A nanobody against an archaeal type-4 uracil-DNA glycosylase

Our target is the type-4 uracil-DNA glycosylase of a Candidatus Bathyarchaeota archaeon: MTEKLTKFKELNREIRGCRKCRLWLTRTHALPGEGNTSSKLILIAQAPGYTEDREGKMFIGPSGKKLDELFARVHIDREEIFMTNILRCMLPNYRRPRQDEINACTPYLDKEIELIHPKIIGTLGFVSARYIFKKYGIESELKFPYVCGKIFTVKDKKIIPLRHPAALLYNDSLQKEMIKNYGKLRKLLDSV

Our starting binder is this nanobody, numbered straight along its chain: QVQLVETGGGLVQAGGSLRLSCAASGRSISNYVMAWFRQAPGTEREFVALISVGGETLYADSVKGRFVISRDNDKNMAYLQMNSLKSEDTAIYYCGALRLVKTDEYTESSVYNYWGQGTQVTVSS

Backbone model:
């Protein structure tokens, strides 16, 4: 067993028992990131939904099914990438996350990024994009649908903000735009 | 609204056990954090235990290992099993319910939305 895999087991144990913010009071499960820990790509979304919280698995609810449809159209396999969230605990009543909850939980994300050392970071939705732009010092105005699909180069990393797959639950007309922008993930993966 | 009624208090010898019940009515407690607090004469109401919406528990250090909080959402009940009782456990015990967890001060009595009238527990030596 490699040192990286041992560190991931330790990190995931800490995540599953975490009580550093109030969200443990209303969650069923705290959810670590999932996927290929040697991946060149990390996708970062906001938080587990109701289905993910109940079942203890990432990206299996309605938004996760839309994500799978996008992946199929752009030829990405879940097994080749790592997927995680800003928050590892469900937000009750679908409320927006609070900054102190983000501050308490993002050290886990930073550790996942450090251990994987990805070349490509994709953000799914506004909350993850805002954190990653701040983390990497990207000074572009984060005007959310406008920035989706743009590729930012910071040192040895490519950062691409994307619409969250939940947008397709509201508005099917976004499908063509989103396939185009998610296709840029495939192109980036092929070029590294 | 939620009405809470505690039962099960009484007189018990040190080292004994007692089980408190909290019956809720008006609304389901399934989305509430349920807690027990206690108050001895001349003191503030102090935190004893809570049980989260998902069933995780937290205990005050003074009762950890001796008290067990539980809930039965189907019966709209919360419980406090008190074992190895000591004279310092003598107090009025209150059941509280918290609906919207907005702060990290969830062991402070002031953040709870609903309270019962309390039940007396007296531990004799």
């Amino acid at each position: 067993m490699t040192e990286k895999l041992t560190k991931f087991k330790e990190l995931n144990r800490e995540i599953r028992g975490c009580r550093k913010c109030r969200l443990w009071l209303t969650r069923t499960h705290a959810l670590p990131g999932e996927g290929n820990t040697s991946s060149k790509l990390i996708l970062i979304a906001q938080a587990p939904g109701y289905t993910e919280d109940r079942e203890g698995k990432m990206f299996i609810g309605p938004s996760g099914k839309k994500l799978d449809e996008l992946f199929a159209r752009v030829h990405i396999d879940r097994e080749e990438i790592f997927m995680t969230n800003i928050l590892r605990c469900m937000l009750p009543n679908y409320r927006r996350p609070r900054q102190d909850e983000i501050n308490a939980c993002t050290p886990y994300l930073d550790k996942e990024i450090e251990l994987i050392h990805p070349k490509i970071i994709g953000t799914l939705g506004f909350v993850s994009a805002r954190y990653i732009f701040k983390k990497y010092g990207i000074e572009s105005e984060l005007k959310f649908p406008y920035v989706c699909g743009k590729i930012f180069t910071v040192k040895d990393k490519k950062i691409i903000p994307l619409r969250h797959p939940a947008a397709l639950l509201y508005n099917d007309s976004l499908q063509k735009e989103m396939i185009k922008n998610y296709g840029k993930l495939r192109k980036l993966l092929d070029s590294v | 609204q939620v009405q809470l009624v505690e039962t099960g208090g009484g007189l018990v010898q040190a080292g004994g056990s007692l089980r408190l019940s909290c019956a809720a009515s008006g609304r389901s407690i399934s989305n509430y954090v349920m807690a027990w607090f206690r108050q001895a004469p001349g003191t503030e109401r102090e935190f004893v235990a809570l049980i989260s919406v998902g069933g995780e528990t937290l205990y005050a250090d003074s009762v950890k290992g001796r008290f067990v909080i539980s809930r039965d959402n189907d019966k709209n009940m919360a419980y406090l099993q008190m074992n190895s009782l000591k004279s310092e456990d003598t107090a009025i015990y209150y059941c509280g319910a918290l609906r919207l967890v907005k702060t990290d001060e969830y062991t402070e009595s002031s953040v709870y939305n609903y309270w019962g009238q309390g039940t007396q527990v007296t531990v004799s030596s």

Nothing here is measured in a laboratory; the structures and all effects on binding are computed predictions.

We begin with a mutant carrying D104N and S109A, both in the binder's CDR3 loop. Asp104 forms a salt bridge with the target's Arg22 and a hydrogen bond to its backbone, but also lies near the target's negative Asp100. Ser109 has no lasting contact. The mutant is superior by the score and becomes the current lead. Asn104 keeps the backbone bond, hydrogen bonds to the Arg22 side chain and rests against it, while Ala109 stays clear of the target. A neutral amide probably suits this spot because it can hold the arginine without repelling the aspartate, although we cannot separate the two swaps.

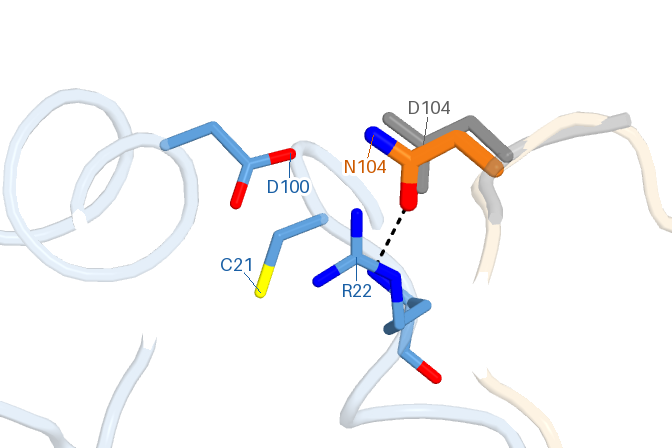
The D104N swap near the target's Cys21, Arg22 and Asp100, with the old side chain in gray, the new one in orange and target residues in blue. In every panel, a dashed line is a polar contact in that particular model; only those that persist from model to model count as bonds in the text.

Now take G54A in CDR2 with E108R in CDR3. The binder's Gly54 grazes the target's Leu25 and Arg27, and its Glu108 makes no steady contact. By the score this pair is superior, so we carry both swaps forward. Ala54 brushes the target's Arg27 and Thr28, Arg108 finds no partner, and the binder's Asn104 now also leans on the target's Cys21. The loops may have settled a little differently, but such small changes in contact do not really explain the gain.

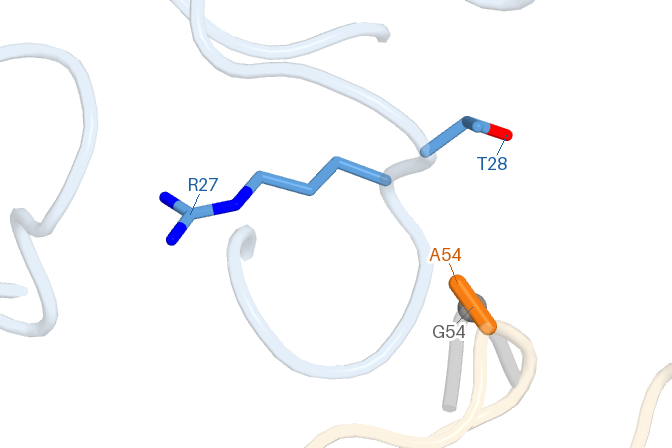
The G54A swap beside the target's Arg27 and Thr28.

The next mutant combines A54D and T103Q. Both old residues are at the fringe, with Ala54 just reaching the target's Arg27 and Thr28, and Thr103 just reaching its Arg22. The result is far inferior by the score, and the current lead stays. No reliable bound arrangement emerges, so we have no new contacts to read. You might expect an aspartate to welcome a nearby arginine, but either swap could instead disturb the shape of its loop.

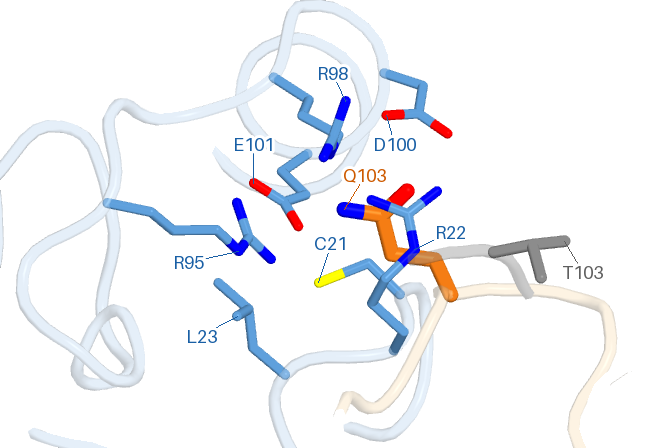
The T103Q swap, with the mutant overlaid on the current lead's pose, near the target's Cys21, Arg22, Leu23, Arg95, Arg98, Asp100 and Glu101.

Consider S52A and A54V, both in CDR2. The binder's Ser52 sits against the target's Trp24 and Leu25, while Ala54 only skims Arg27 and Thr28 on the target. The score puts this mutant far below the current lead. Yet Ala52 touches the same two residues, and Val54 makes firmer contact with Thr28, so lost contact is not the explanation. Perhaps the serine hydroxyl supports the loop, or a branched valine fits the turn poorly.

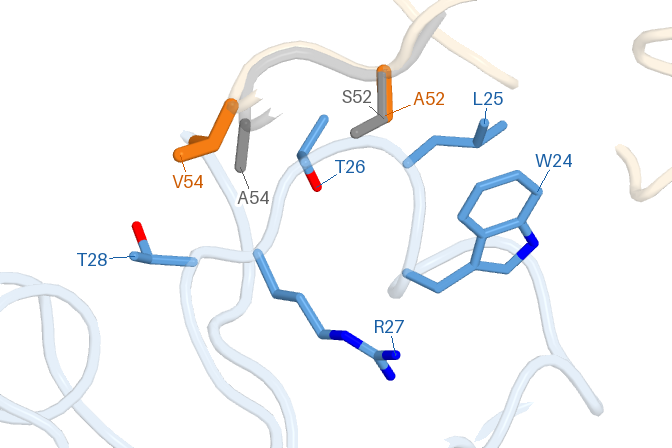
The S52A and A54V swaps with the target's Trp24, Leu25, Thr26, Arg27 and Thr28.

Staying in CDR2, we come to S52Y with L58E. Ser52 lies against the target's Trp24 and Leu25, and the binder's Leu58 also covers Trp24. This mutant is far inferior by the score, and we leave it behind. The prediction cannot place it on the target with confidence. A tyrosine may be too large for the serine's space, and glutamate puts a charge where leucine offered the tryptophan a greasy surface. Either could be enough.

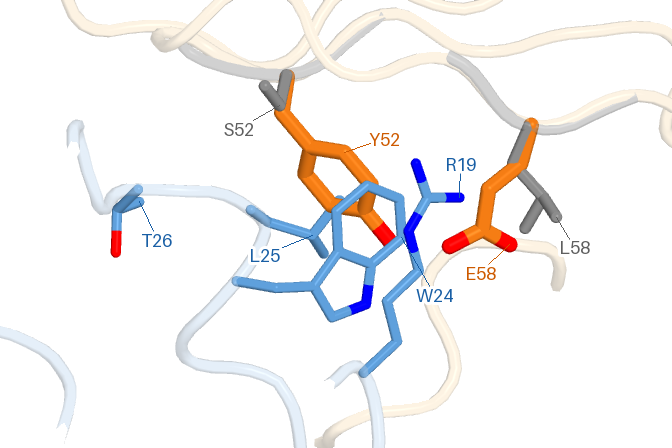
The S52Y and L58E swaps, with the mutant overlaid on the current lead's pose, near the target's Arg19, Trp24, Leu25 and Thr26.

Back in CDR3, we have K102T and Y112W. The binder's Lys102 hydrogen bonds through its backbone to the target's Arg22, and Tyr112 has no regular contact with the target. Here the score finds the mutant superior, and it takes over as the current lead. Thr102 gives up that bond and only lightly touches the target's Arg22 and Arg98, while Trp112 remains off the interface. Removing a positive charge from between two arginines is a plausible benefit, though the tryptophan could also help from within the nanobody.

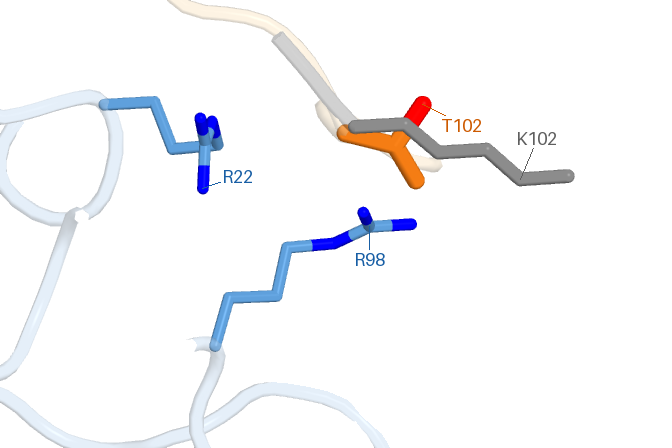
The K102T swap near the target's Arg22 and Arg98.

What about A54G with G55N? In the binder's CDR2, Ala54 grazes the target's Arg27 and Thr28, and Gly55 has no steady partner. The score is essentially unchanged, so we keep the current lead. Gly54 still brushes Arg27, and Asn55 adds no contact. This suggests that the alanine methyl is not essential, and that the earlier gain need not have come from it.

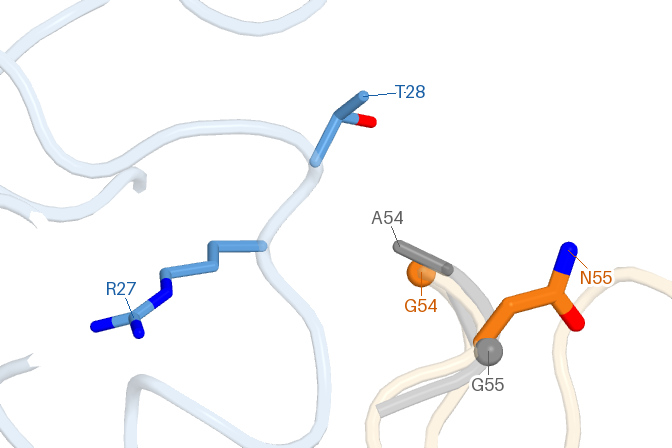
The A54G and G55N swaps near the target's Arg27 and Thr28.

Another CDR2 mutant pairs S52W with V53A. Ser52 nestles against the target's Trp24 and Leu25. The binder's Val53 rests on the target's Thr26 and shares a backbone-to-backbone hydrogen bond with Leu25. By the score, the mutant is inferior by a wide margin. Its position on the target is too uncertain to yield contacts. As with tyrosine, a large ring at 52 may push the loop away from that backbone bond, and trimming the valine could cost packing as well.

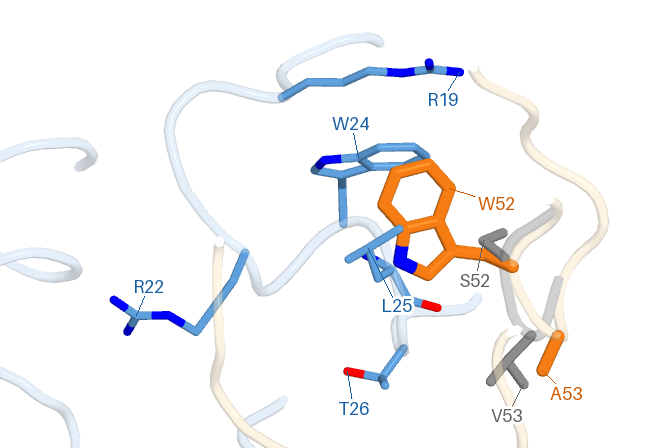
The S52W and V53A swaps, with the mutant overlaid on the current lead's pose, near the target's Arg19, Arg22, Trp24, Leu25 and Thr26.

We turn to V101W and T102E in CDR3. The binder's Val101 lies against the target's Arg22 and Leu25, and Thr102 is at the edge of Arg22 and Arg98. This one is inferior by the score and is not kept. Trp101 retains the valine's partners and adds the target's Thr26, Glu102 forms a salt bridge with Arg98, and the binder's Thr103 gains a backbone hydrogen bond to Arg22. So the contacts look richer and do not account for the loss. The bulky ring may strain the loop, and an exposed salt bridge often repays little.

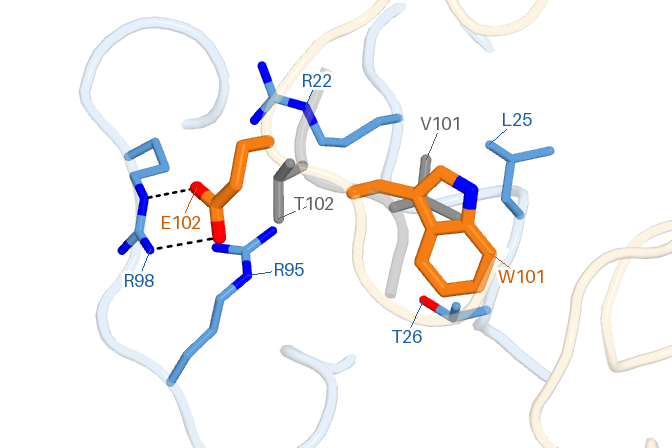
The V101W and T102E swaps with the target's Arg22, Leu25, Thr26, Arg95 and Arg98.

Next come L50G and T57S, again in CDR2. The binder's Leu50 presses on the target's Trp24 and Leu25, and Thr57 uses its backbone to hydrogen bond to the target's Arg19. The score judges this mutant far inferior to the current lead. Ser57 preserves the bond, as you would expect for a backbone interaction, but Gly50 loses hold of both partners. The likelier culprit is therefore the gap left beside two hydrophobic target residues.

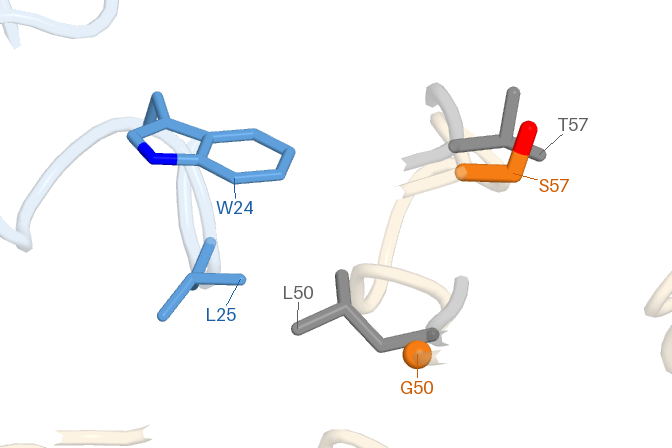
The T57S and L50G swaps, shown with the target's Trp24 and Leu25.

Now look at R99K and L100V in CDR3. The binder's Arg99 scarcely reaches the target's Thr26, and its Leu100 scarcely reaches the target's Asn93. Mutant and current lead are about level by the score, and neither swap is adopted. Lys99 keeps the faint touch, while Val100 loses contact. These positions apparently contribute little to the interface.

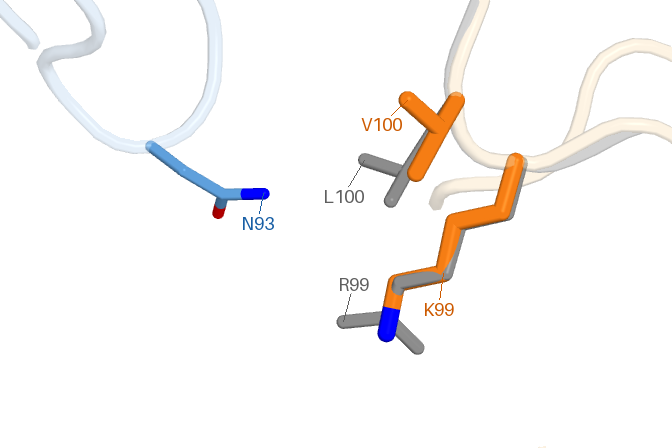
The R99K and L100V swaps near the target's Asn93.

Further along CDR3 are T102F and Y106W. Thr102 skims the target's Arg22 and Arg98. The binder's Tyr106 lies against the target's Trp24 and Leu25 and hydrogen bonds to Trp24. We get a mutant that is far inferior by the score. Phe102 reaches the target's Arg95 and makes a backbone bond to Arg22. Trp106 spreads over the target's Cys21, Arg22, Trp24 and Leu25, but the bond to Trp24 is gone. The binder's Asn104 also loses its packing and side-chain bond with Arg22. It seems that the added bulk displaces well-placed polar contacts, though either swap may be responsible.

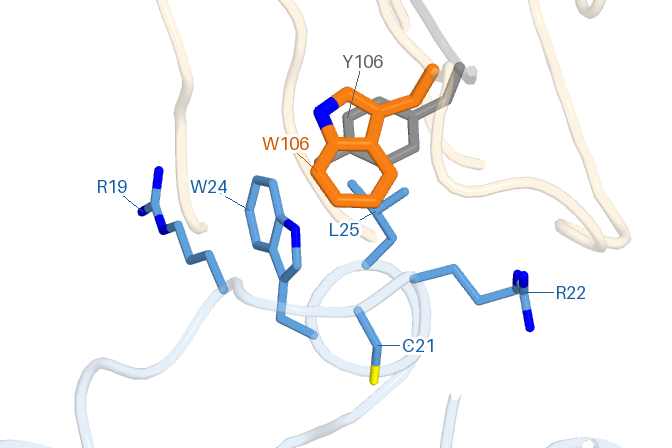
The Y106W swap among the target's Arg19, Cys21, Arg22, Trp24 and Leu25.

Here is V33M, in CDR1, together with Y106S. The binder's Val33 touches the target's Leu25, and Tyr106 both covers Trp24 and Leu25 and bonds to Trp24. Against the current lead, the score is far inferior. No convincing complex is predicted. Serine has a hydroxyl but lacks the reach and the ring of tyrosine, so it probably leaves this patch uncovered. The longer methionine may also crowd Leu25.

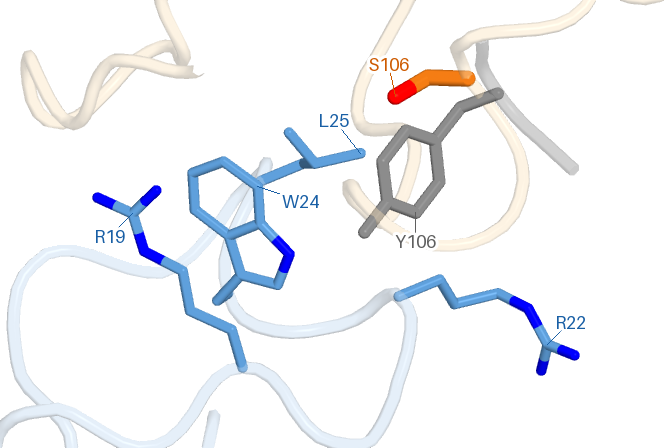
The Y106S swap, with the mutant overlaid on the current lead's pose, near the target's Arg19, Arg22, Trp24 and Leu25.

Our next pair is R99L and N113D in CDR3. The binder's Arg99 has only its glancing contact with the target's Thr26, and Asn113 has no consistent contact. The score hardly distinguishes this mutant from the current lead, which stays. Neither new residue engages the target. We have removed a positive charge and added a negative one to little effect, which suggests that charge at these outlying positions matters little.

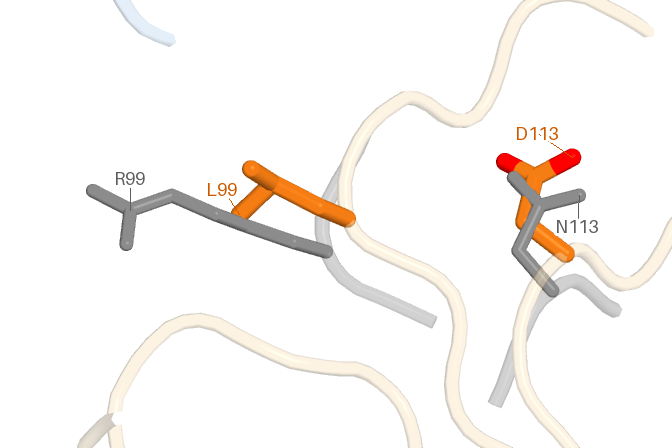
The R99L and N113D swaps, with no target residue close enough to be drawn.

Then there is S52T with R99K. The binder's Ser52 is against the target's Trp24 and Leu25, and Arg99 grazes its Thr26. By the score this mutant is inferior, and we set it aside. Both new residues keep the old partners, and the binder's Thr103 gains a backbone bond to the target's Arg22, but the binder's Leu50 loses contact with Trp24. Since R99K appeared harmless in another pairing, suspicion falls on the threonine. Even one extra methyl may upset the fit around the tryptophan.

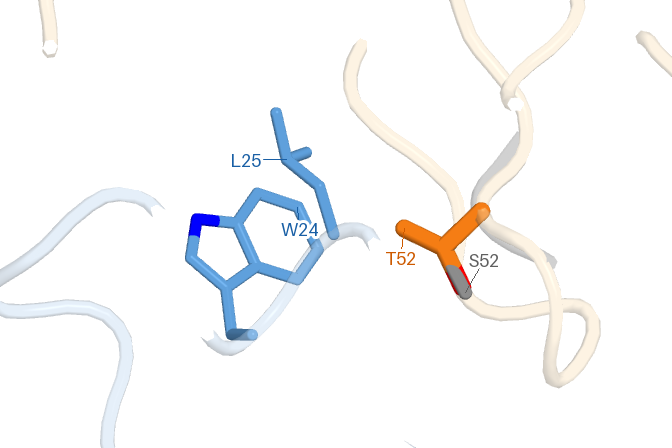
The S52T swap against the target's Trp24 and Leu25.

Consider also L100T and V101A in CDR3. The binder's Leu100 just meets the target's Asn93, and Val101 rests on its Arg22 and Leu25. The outcome is roughly a tie by the score, and the current lead remains. Thr100 hydrogen bonds to Asn93 and touches the target's Pro92, while Ala101 keeps Arg22 but loses Leu25. The binder's Thr103 and Tyr106 pick up a backbone bond and packing, respectively, with Arg22. These gains may simply offset the lost hydrophobic contact.

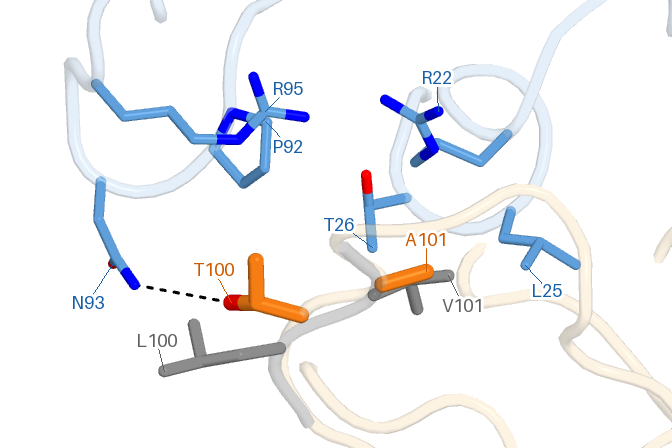
The V101A and L100T swaps with the target's Arg22, Leu25, Thr26, Pro92, Asn93 and Arg95.

Now take V33L in CDR1 and L50F in CDR2. Both old residues touch the target's Leu25, and Leu50 touches its Trp24 as well. This mutant proves far inferior by the score and is dropped. It has no dependable predicted position on the target. Both swaps keep the hydrophobic character but add volume around the same leucine, so overcrowding is a reasonable guess.

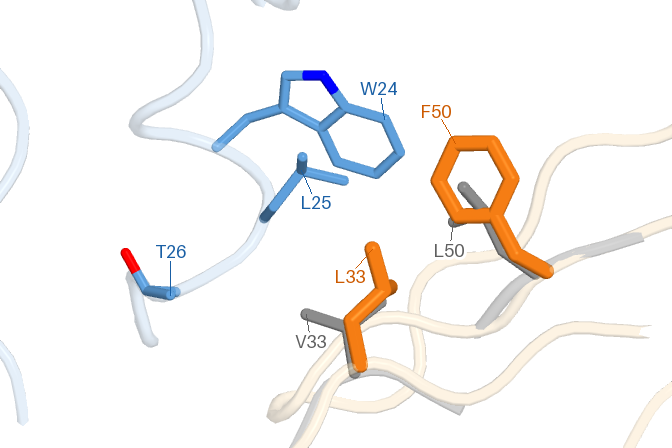
The L50F and V33L swaps, with the mutant overlaid on the current lead's pose, near the target's Trp24, Leu25 and Thr26.

The best design overall is thus the lead we reached with K102T and Y112W, which also carries D104N, S109A, G54A and E108R. It is far superior to the starting nanobody by the score, and its interface is predicted with confidence. Its sequence is: QVQLVETGGGLVQAGGSLRLSCAASGRSISNYVMAWFRQAPGTEREFVALISVAGETLYADSVKGRFVISRDNDKNMAYLQMNSLKSEDTAIYYCGALRLVTTNEYTRASVWNYWGQGTQVTVSS

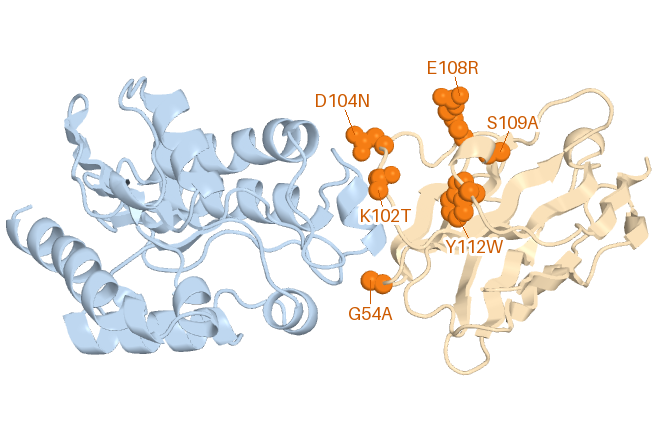
The whole final complex, with the target in pale blue, the binder in pale orange and the side chains that differ from the start as orange spheres.

So what does this target want? The predictions favor a close-fitting cradle for its Trp24 and Leu25. On the binder, that means compact hydrophobic residues at Val33, Leu50 and Leu58, a small serine at 52, and Tyr106 with both its ring and its hydrogen bond. Val101 helps cover the target's Leu25 and Arg22, though alanine is tolerated there alongside Thr100. Around this core, the favored designs keep the backbone bonds from the binder's Val53 to the target's Leu25 and from Thr57 to the target's Arg19. They also keep the salt bridges from the binder's Glu56 to the target's Arg19 and Arg27, though that glutamate is never varied.

Near the target's Arg22, Arg98 and Asp100, the predictions favor modest, neutral, polar side chains, namely the binder's Thr102 and Asn104. Glycine or alanine suits binder position 54, while 99, 100 and 113 look permissive. Because the swaps come in pairs, each preference is an inference. Still, the computed pattern argues against enlarging the residues around the target's Trp24 and Leu25, stripping away the binder's Leu50 or Tyr106, or assuming that more contacts make a better design.